The target was an inositol-phosphate phosphatase from Cyanobacteriota.

Target sequence: MIYFWQQVYNFCQHITTRIGDKLLEDFAKLEPTRKADGSLVTAADKWADKEIRDAIKQCFPTHGILTEETEHLLPMNDWCWVIDPIDGTTNFTRGIPIWGISIGLLFKGTPVFGFVHFPQIQQTYHGYYYDDTGLTGPKGAYLNGDRIYTSTADASMNHIFTLCARSTEVLTRYFPCKIRLTGVASYNMLLVACGAALGAVEATPKIWDIAGAYPILRAAGGQLVHLEPDPVFPLPQGVDYSHRGFPSLCVAHPKLINEFKPLVEFIGEKALQHSPS

Starting minibinder sequence: MLLFDEDMKGLSEEEALKKVAERLEKLKAEGVSERDLRFILKVSQGALPDKAEKMREVYDEVMSRD

Predicted complex (target, then binder):
Amino acid sequence: MIYFWQQVYNFCQHITTRIGDKLLEDFAKLEPTRKADGSLVTAADKWADKEIRDAIKQCFPTHGILTEETEHLLPMNDWCWVIDPIDGTTNFTRGIPIWGISIGLLFKGTPVFGFVHFPQIQQTYHGYYYDDTGLTGPKGAYLNGDRIYTSTADASMNHIFTLCARSTEVLTRYFPCKIRLTGVASYNMLLVACGAALGAVEATPKIWDIAGAYPILRAAGGQLVHLEPDPVFPLPQGVDYSHRGFPSLCVAHPKLINEFKPLVEFIGEKALQHSPS
Amino acid sequence: MLLFDEDMKGLSEEEALKKVAERLEKLKAEGVSERDLRFILKVSQGALPDKAEKMREVYDEVMSRD
């Protein structure tokens, strides 16, 4: 048994519970009134970011850290944590109960462990996917401790595909599934991981939006398809990810790529046209 | 730093707990807060549940010192 993986899991469980409980307390305090500019939510993001960073430095002092609130250079450390302290900040500020804390653990630029906690809906996803890294340890994807798998179904109007707000142009033509928009990139991917959806597309996710959910999706049997050339992972280290979006199609199984990719690949072309880099 | 890791594999319980105590003393001497030390303890205890109570006893002893 590898003590490292058990302590990684325990770390994520304890830190996301502590932070989630505090964020729930602040959320309930804001529900009658919100500041017009959203400034309080920004303070919550920064607080949660700092709490997670400080905890990582204490428990894993040799590991690198990339979060939304740090410099977005991926460190050269073999082990790097990639964090989105509040995925779904708009939902959080507007009182929609779907928002989460997203933690990815990368080995040499490959996300190999994910932990995503949704405090308000009491859902915690975790998973292990070692790819070609040569790492050993636990396997599988889990929701609240129960093993999960992607769906094996074919596309039909009895099945779900998720969109982000920036990908709704897909709806200007026929789409072979019912559509859901949750407002939370990691949750859209995790609905595919747990078998609730057949696919998901995200038009402009940053690496901290996808690094946590990715290994969970892969461990559940799904795939992420970059809608631009070159794979997303492994991430080159020493690179600044501040302005890099990764338009991505997630699918429950490989046969769905042929059906969904032609319907959504224009999103990758559109993202390149709107990004000057 | 964590209190229990792979280099403690194969040590006697007494040797492993001695290393845990040394790591706790080091962190305390470096000024790590009691809140953060309790967090580190909780994370470390999960690696070996059958030693969790002994690790807590070591923690309590170290924290009772001046």

All structures and effects on binding described here were computed, not measured.

The first variant carried L48P, in a binder loop where the leucine rested against target Y3. The change was predicted to be neutral, and the starting design remained the reference. Proline kept the Y3 contact, while binder A47 reached target Q6 and binder E6 gained a hydrogen bond to the backbone of target M1. A compact ring apparently served as well as leucine here.

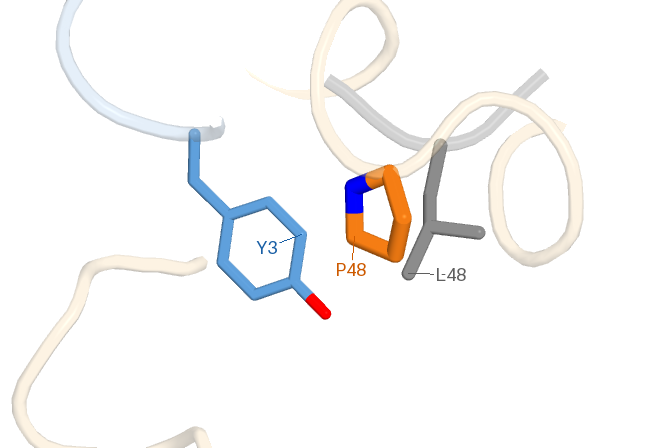
L48P beside target Y3, with the old side chain in gray, the new one in orange and target residues in blue. In every panel, a dashed line is a polar contact in that particular model; the description keeps to bonds found in a majority of the models.

E30A/K42A paired a change in the binder's first helix, where E30 had no lasting target contact, with one in the second, where K42 lay against target H14. This variant was expected to be a weaker binder and was dropped. A42 still touched H14, and binder E6 again bonded to the target M1 backbone, so the contacts did not explain the loss or assign it to either change.

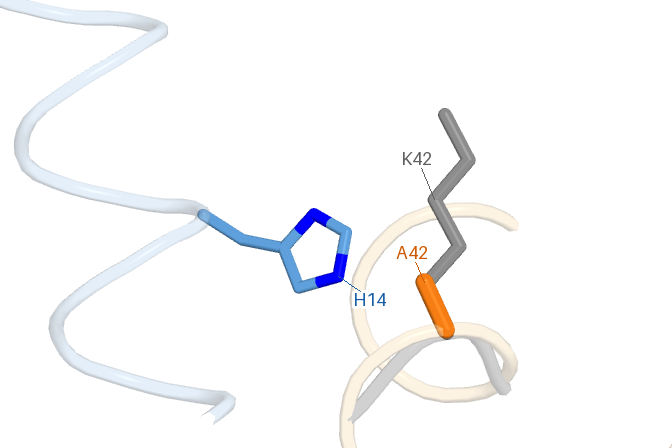
K42A next to target H14.

L48V put a shorter, branched side chain in place of the leucine on target Y3. Affinity was expected to stay about the same, and the reference was retained. Valine also contacted Y3, while binder E6 traded its bond to the backbone of target F4 for one to target M1. Position 48 seemed to accept several nonpolar shapes.

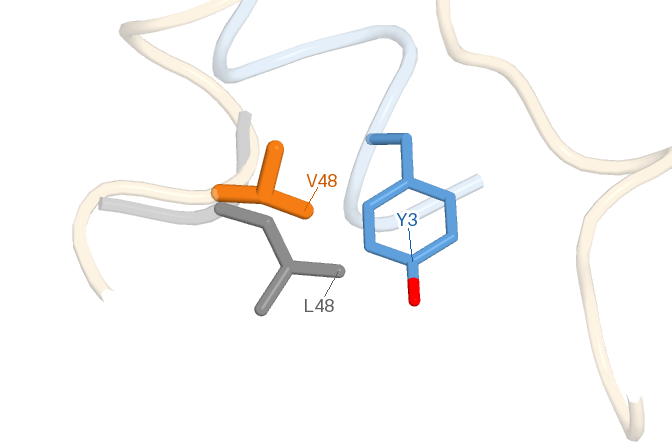
L48V next to target Y3.

In the binder's second helix, S44K replaced a serine that only grazed target Q7. The variant was predicted to bind far more weakly and was discarded. No reliable binding arrangement was found, so the lysine's contacts were unknown. A long, charged side chain may not have fitted the space that serine occupied.

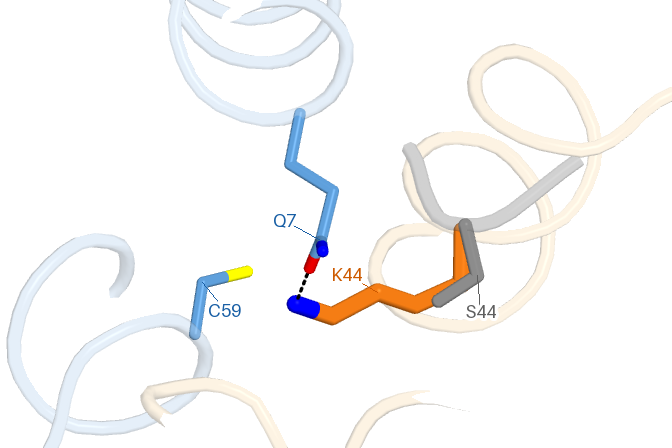
S44K with target Q7 and C59.

F4Y/K42A altered binder F4, which leaned on target Y3 and hydrogen-bonded through its backbone to target Q7, along with the lysine on target H14. The pair was expected to reduce affinity and was not kept. Both new residues preserved those contacts, although binder E6 lost its bond to the target F4 backbone. L48V had lost that bond without a net cost, making it an uncertain explanation.

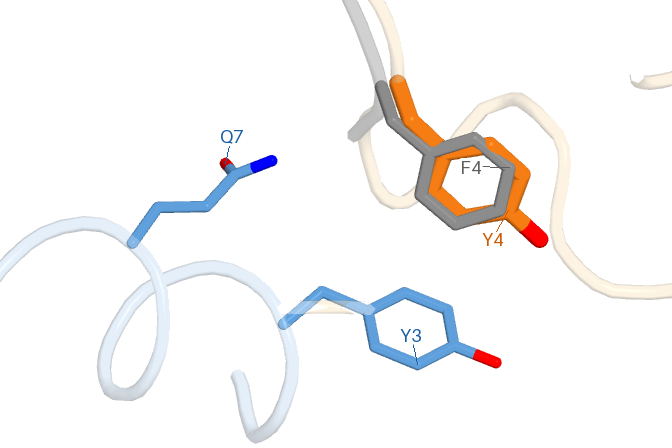
F4Y with target Y3 and Q7.

F4Y/R38D combined the same aromatic change, beside target Y3 and Q7, with a charge reversal at binder R38, a second-helix residue with no persistent target contact. The combination was predicted to be neutral, leaving the reference in place. Y4 retained the phenylalanine's contacts, D38 made no steady ones, and the bond from binder E6 to target F4 disappeared again. The charge at 38 may have mattered little, though opposing effects could also have cancelled.

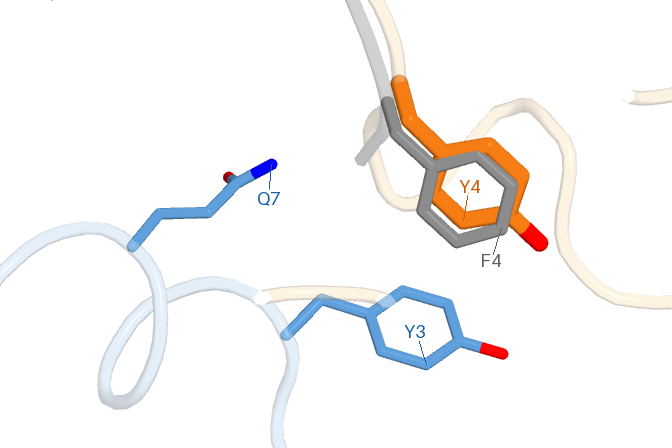
F4Y, from the F4Y/R38D variant, with target Y3 and Q7.

E6V/A47L changed two binder loop residues. E6 touched target Y3 and hydrogen-bonded to the backbone of target Y3 and F4, while A47 sat against target Y3 and Q7. This variant was expected to be a much weaker binder and was rejected. It yielded no dependable model of the complex. Valine could not make the glutamate's side-chain hydrogen bonds, and leucine may have crowded the alanine's site, but the two effects could not be separated.

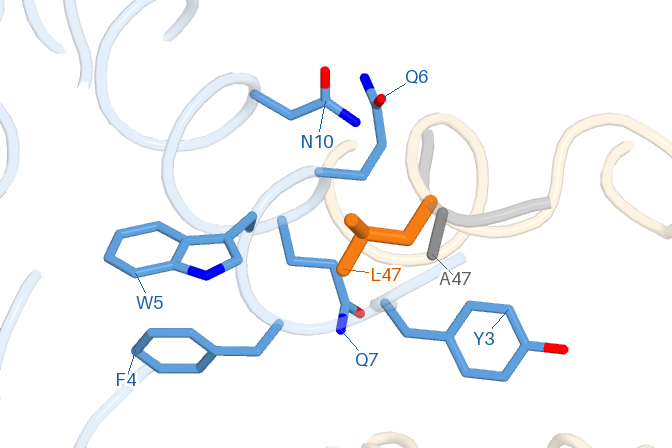
A47L overlaid on the reference's pose, with target Y3, F4, W5, Q6, Q7 and N10.

E6Y changed only the binder glutamate that bonded to the backbone of target Y3 and F4. It was predicted to be strongly deleterious and was not adopted. The binder could not be placed with confidence. A carboxylate is well suited to the exposed backbone NH groups at the start of a helix, and a bulky, uncharged tyrosine probably could not fill that role.

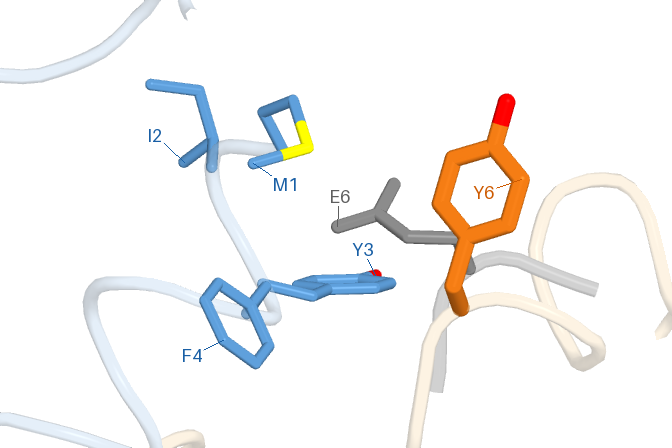
E6Y with target M1, I2, Y3 and F4.

K42A/L48P brought together changes at the binder lysine on target H14 and the leucine on target Y3. The variant was predicted to bind more tightly and became the reference. Both contacts survived, and binder A47 gained one with target Q6. Since L48P alone had made the same new contact without a benefit, and K42A had appeared only in poorer variants, the gain seemed to depend on the combination. Helix-favoring alanine and loop-stiffening proline may together have settled this stretch against the target.

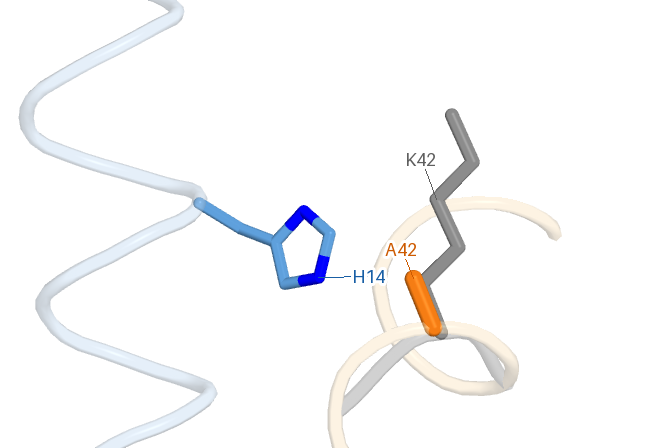
K42A, from the K42A/L48P variant, next to target H14.

On this background, K51L replaced a lysine in the binder's third helix that had no regular contact with the target. The change was expected to enhance affinity and was carried forward with K42A/L48P. Leucine made no steady target contact either, so the interface offered no explanation. It may have improved packing within the binder.

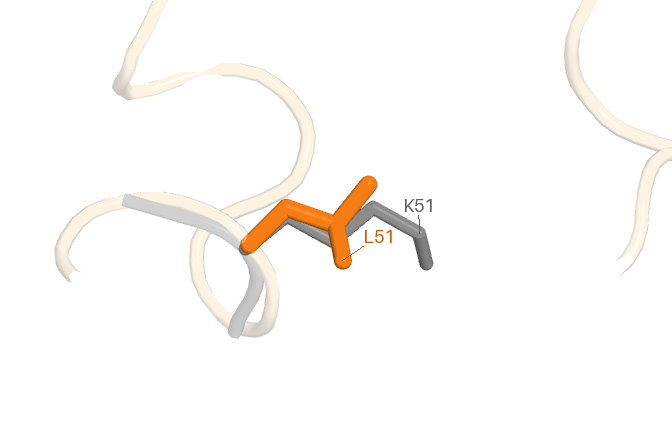
K51L, with no target residue close enough to be drawn.

A47Q enlarged the binder loop alanine that now nestled against target Y3, Q6 and Q7. The variant was predicted to bind more weakly and was set aside. Glutamine touched only Y3, and binder K9 and P48 both lost contact with that tyrosine. The longer side chain probably displaced the loop, consistent with the suspected crowding in E6V/A47L.

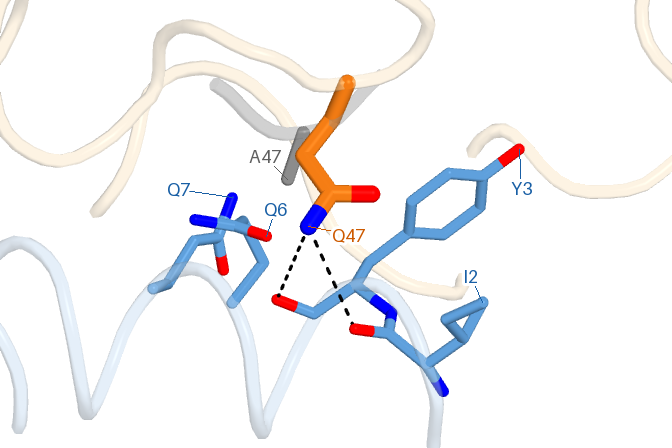
A47Q with target I2, Y3, Q6 and Q7.

L27Y introduced an aromatic ring into the binder's first helix, where leucine only brushed target Q58. It was expected to reduce affinity, and the reference stood. Tyrosine made no better contact with Q58, and binder K9 slipped away from target Y3. The ring may have disturbed the binder's own packing.

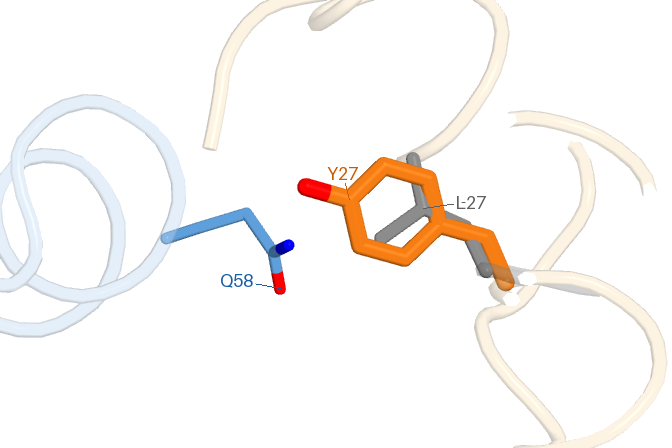
L27Y near target Q58.

E6W/P48M replaced the binder glutamate, which touched target M1 and Y3 and bonded to the backbone of target Y3 and F4, and the proline resting on target Y3. The pair was predicted to be severely deleterious and was dropped. No trustworthy complex emerged. Given the E6Y result, losing the glutamate was the likelier cause, although P48M was never tested alone.

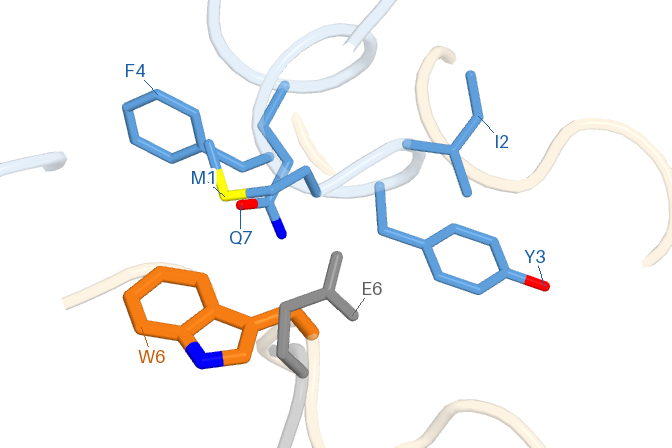
E6W with target M1, I2, Y3, F4 and Q7.

L2K placed a charge near the binder's N-terminus, where leucine lay against target Q7, C59 and F60. The variant was expected to be a far weaker binder and was rejected. Its position on the target could not be modelled reliably. Lysine would probably have had to shed water to enter this largely nonpolar patch, with no acidic partner to compensate.

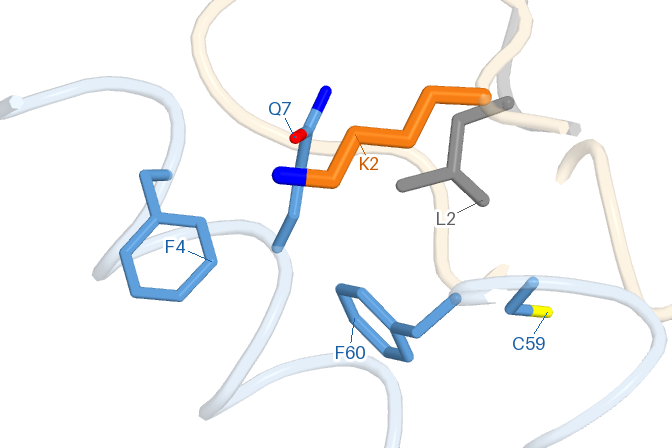
L2K overlaid on the reference's pose, with target F4, Q7, C59 and F60.

F4Y was then tested alone on the K42A/L48P/K51L reference, in which binder F4 still contacted target Y3 and Q7. It was predicted to be beneficial and joined the reference. Y4 kept both contacts. The backbone hydrogen bond to target N10 moved from binder V43 to A42, the backbone of binder G46 bonded to target Q7, and binder K9 and A47 left target Y3. The gain may have come from this reseating. Because F4Y had brought no net benefit in earlier pairs, its value appeared to depend on the surrounding sequence.

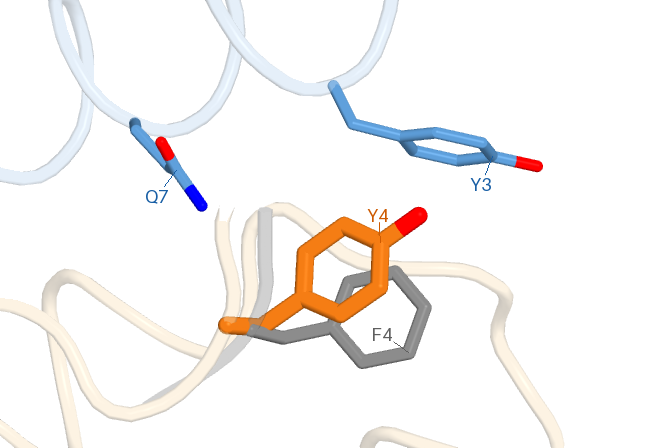
F4Y as a single change, with target Y3 and Q7.

V32M lengthened a binder loop valine that made only marginal contact with target Q58. The variant was predicted to bind more weakly and was not kept. Methionine did pack against Q58, and binder V43 reached target C59 and took back the N10 bond from A42. However, binder D36 exchanged its salt bridge with target R18 for a hydrogen bond to Q58, and binder G46 lost its bond to target Q7. These losses apparently outweighed the added packing.

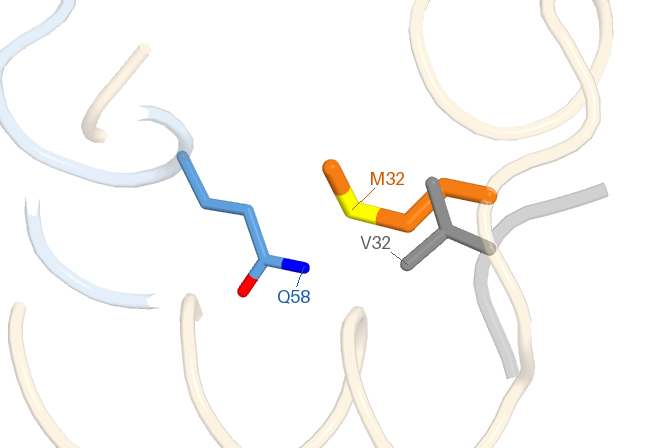
V32M next to target Q58.

The best design carried F4Y/K42A/L48P/K51L. It was predicted to bind far more tightly than the starting design, with a confidently modelled interface.

Final sequence: MLLYDEDMKGLSEEEALKKVAERLEKLKAEGVSERDLRFILAVSQGAPPDLAEKMREVYDEVMSRD

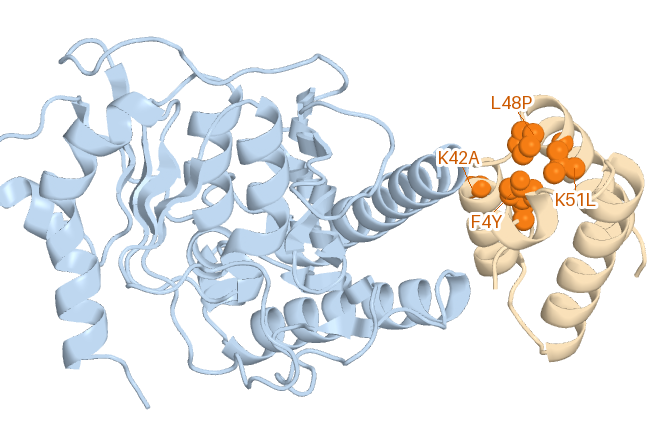
The final complex, with the target in pale blue, the binder in pale orange and side chains that differ from the start as orange spheres.

For this target, the predictions favored nonpolar side chains at the center of the interface. Binder L2 covered target Q7, C59 and F60, binder F39 lay across target F11, H14, I15, A55 and C59, and binder V43 met target Q7 and F11. Target Y3 was served by an aromatic residue at binder position 4 and a modest nonpolar one at 48. Polar contacts framed these: salt bridges from binder R35 to target E51 and binder D36 to target R18, and backbone hydrogen bonds from binder M1 to target Q58, Y4 and G46 to target Q7, and A42 to target N10. Of these positions, 1, 35, 36, 39, 43 and 46 were never varied, so their importance was inferred from the models alone.

The predictions also favored small residues at binder positions 44 and 47, alanine at 42 when paired with proline at 48, leucine at 51, and glutamate at 6. Although E6 was not among the final model's contacts, every variant replacing it was expected to bind far more weakly. The changes to avoid were lysine at 2 or 44, aromatic or other nonpolar residues at 6, and extra bulk at 27, 32 or 47.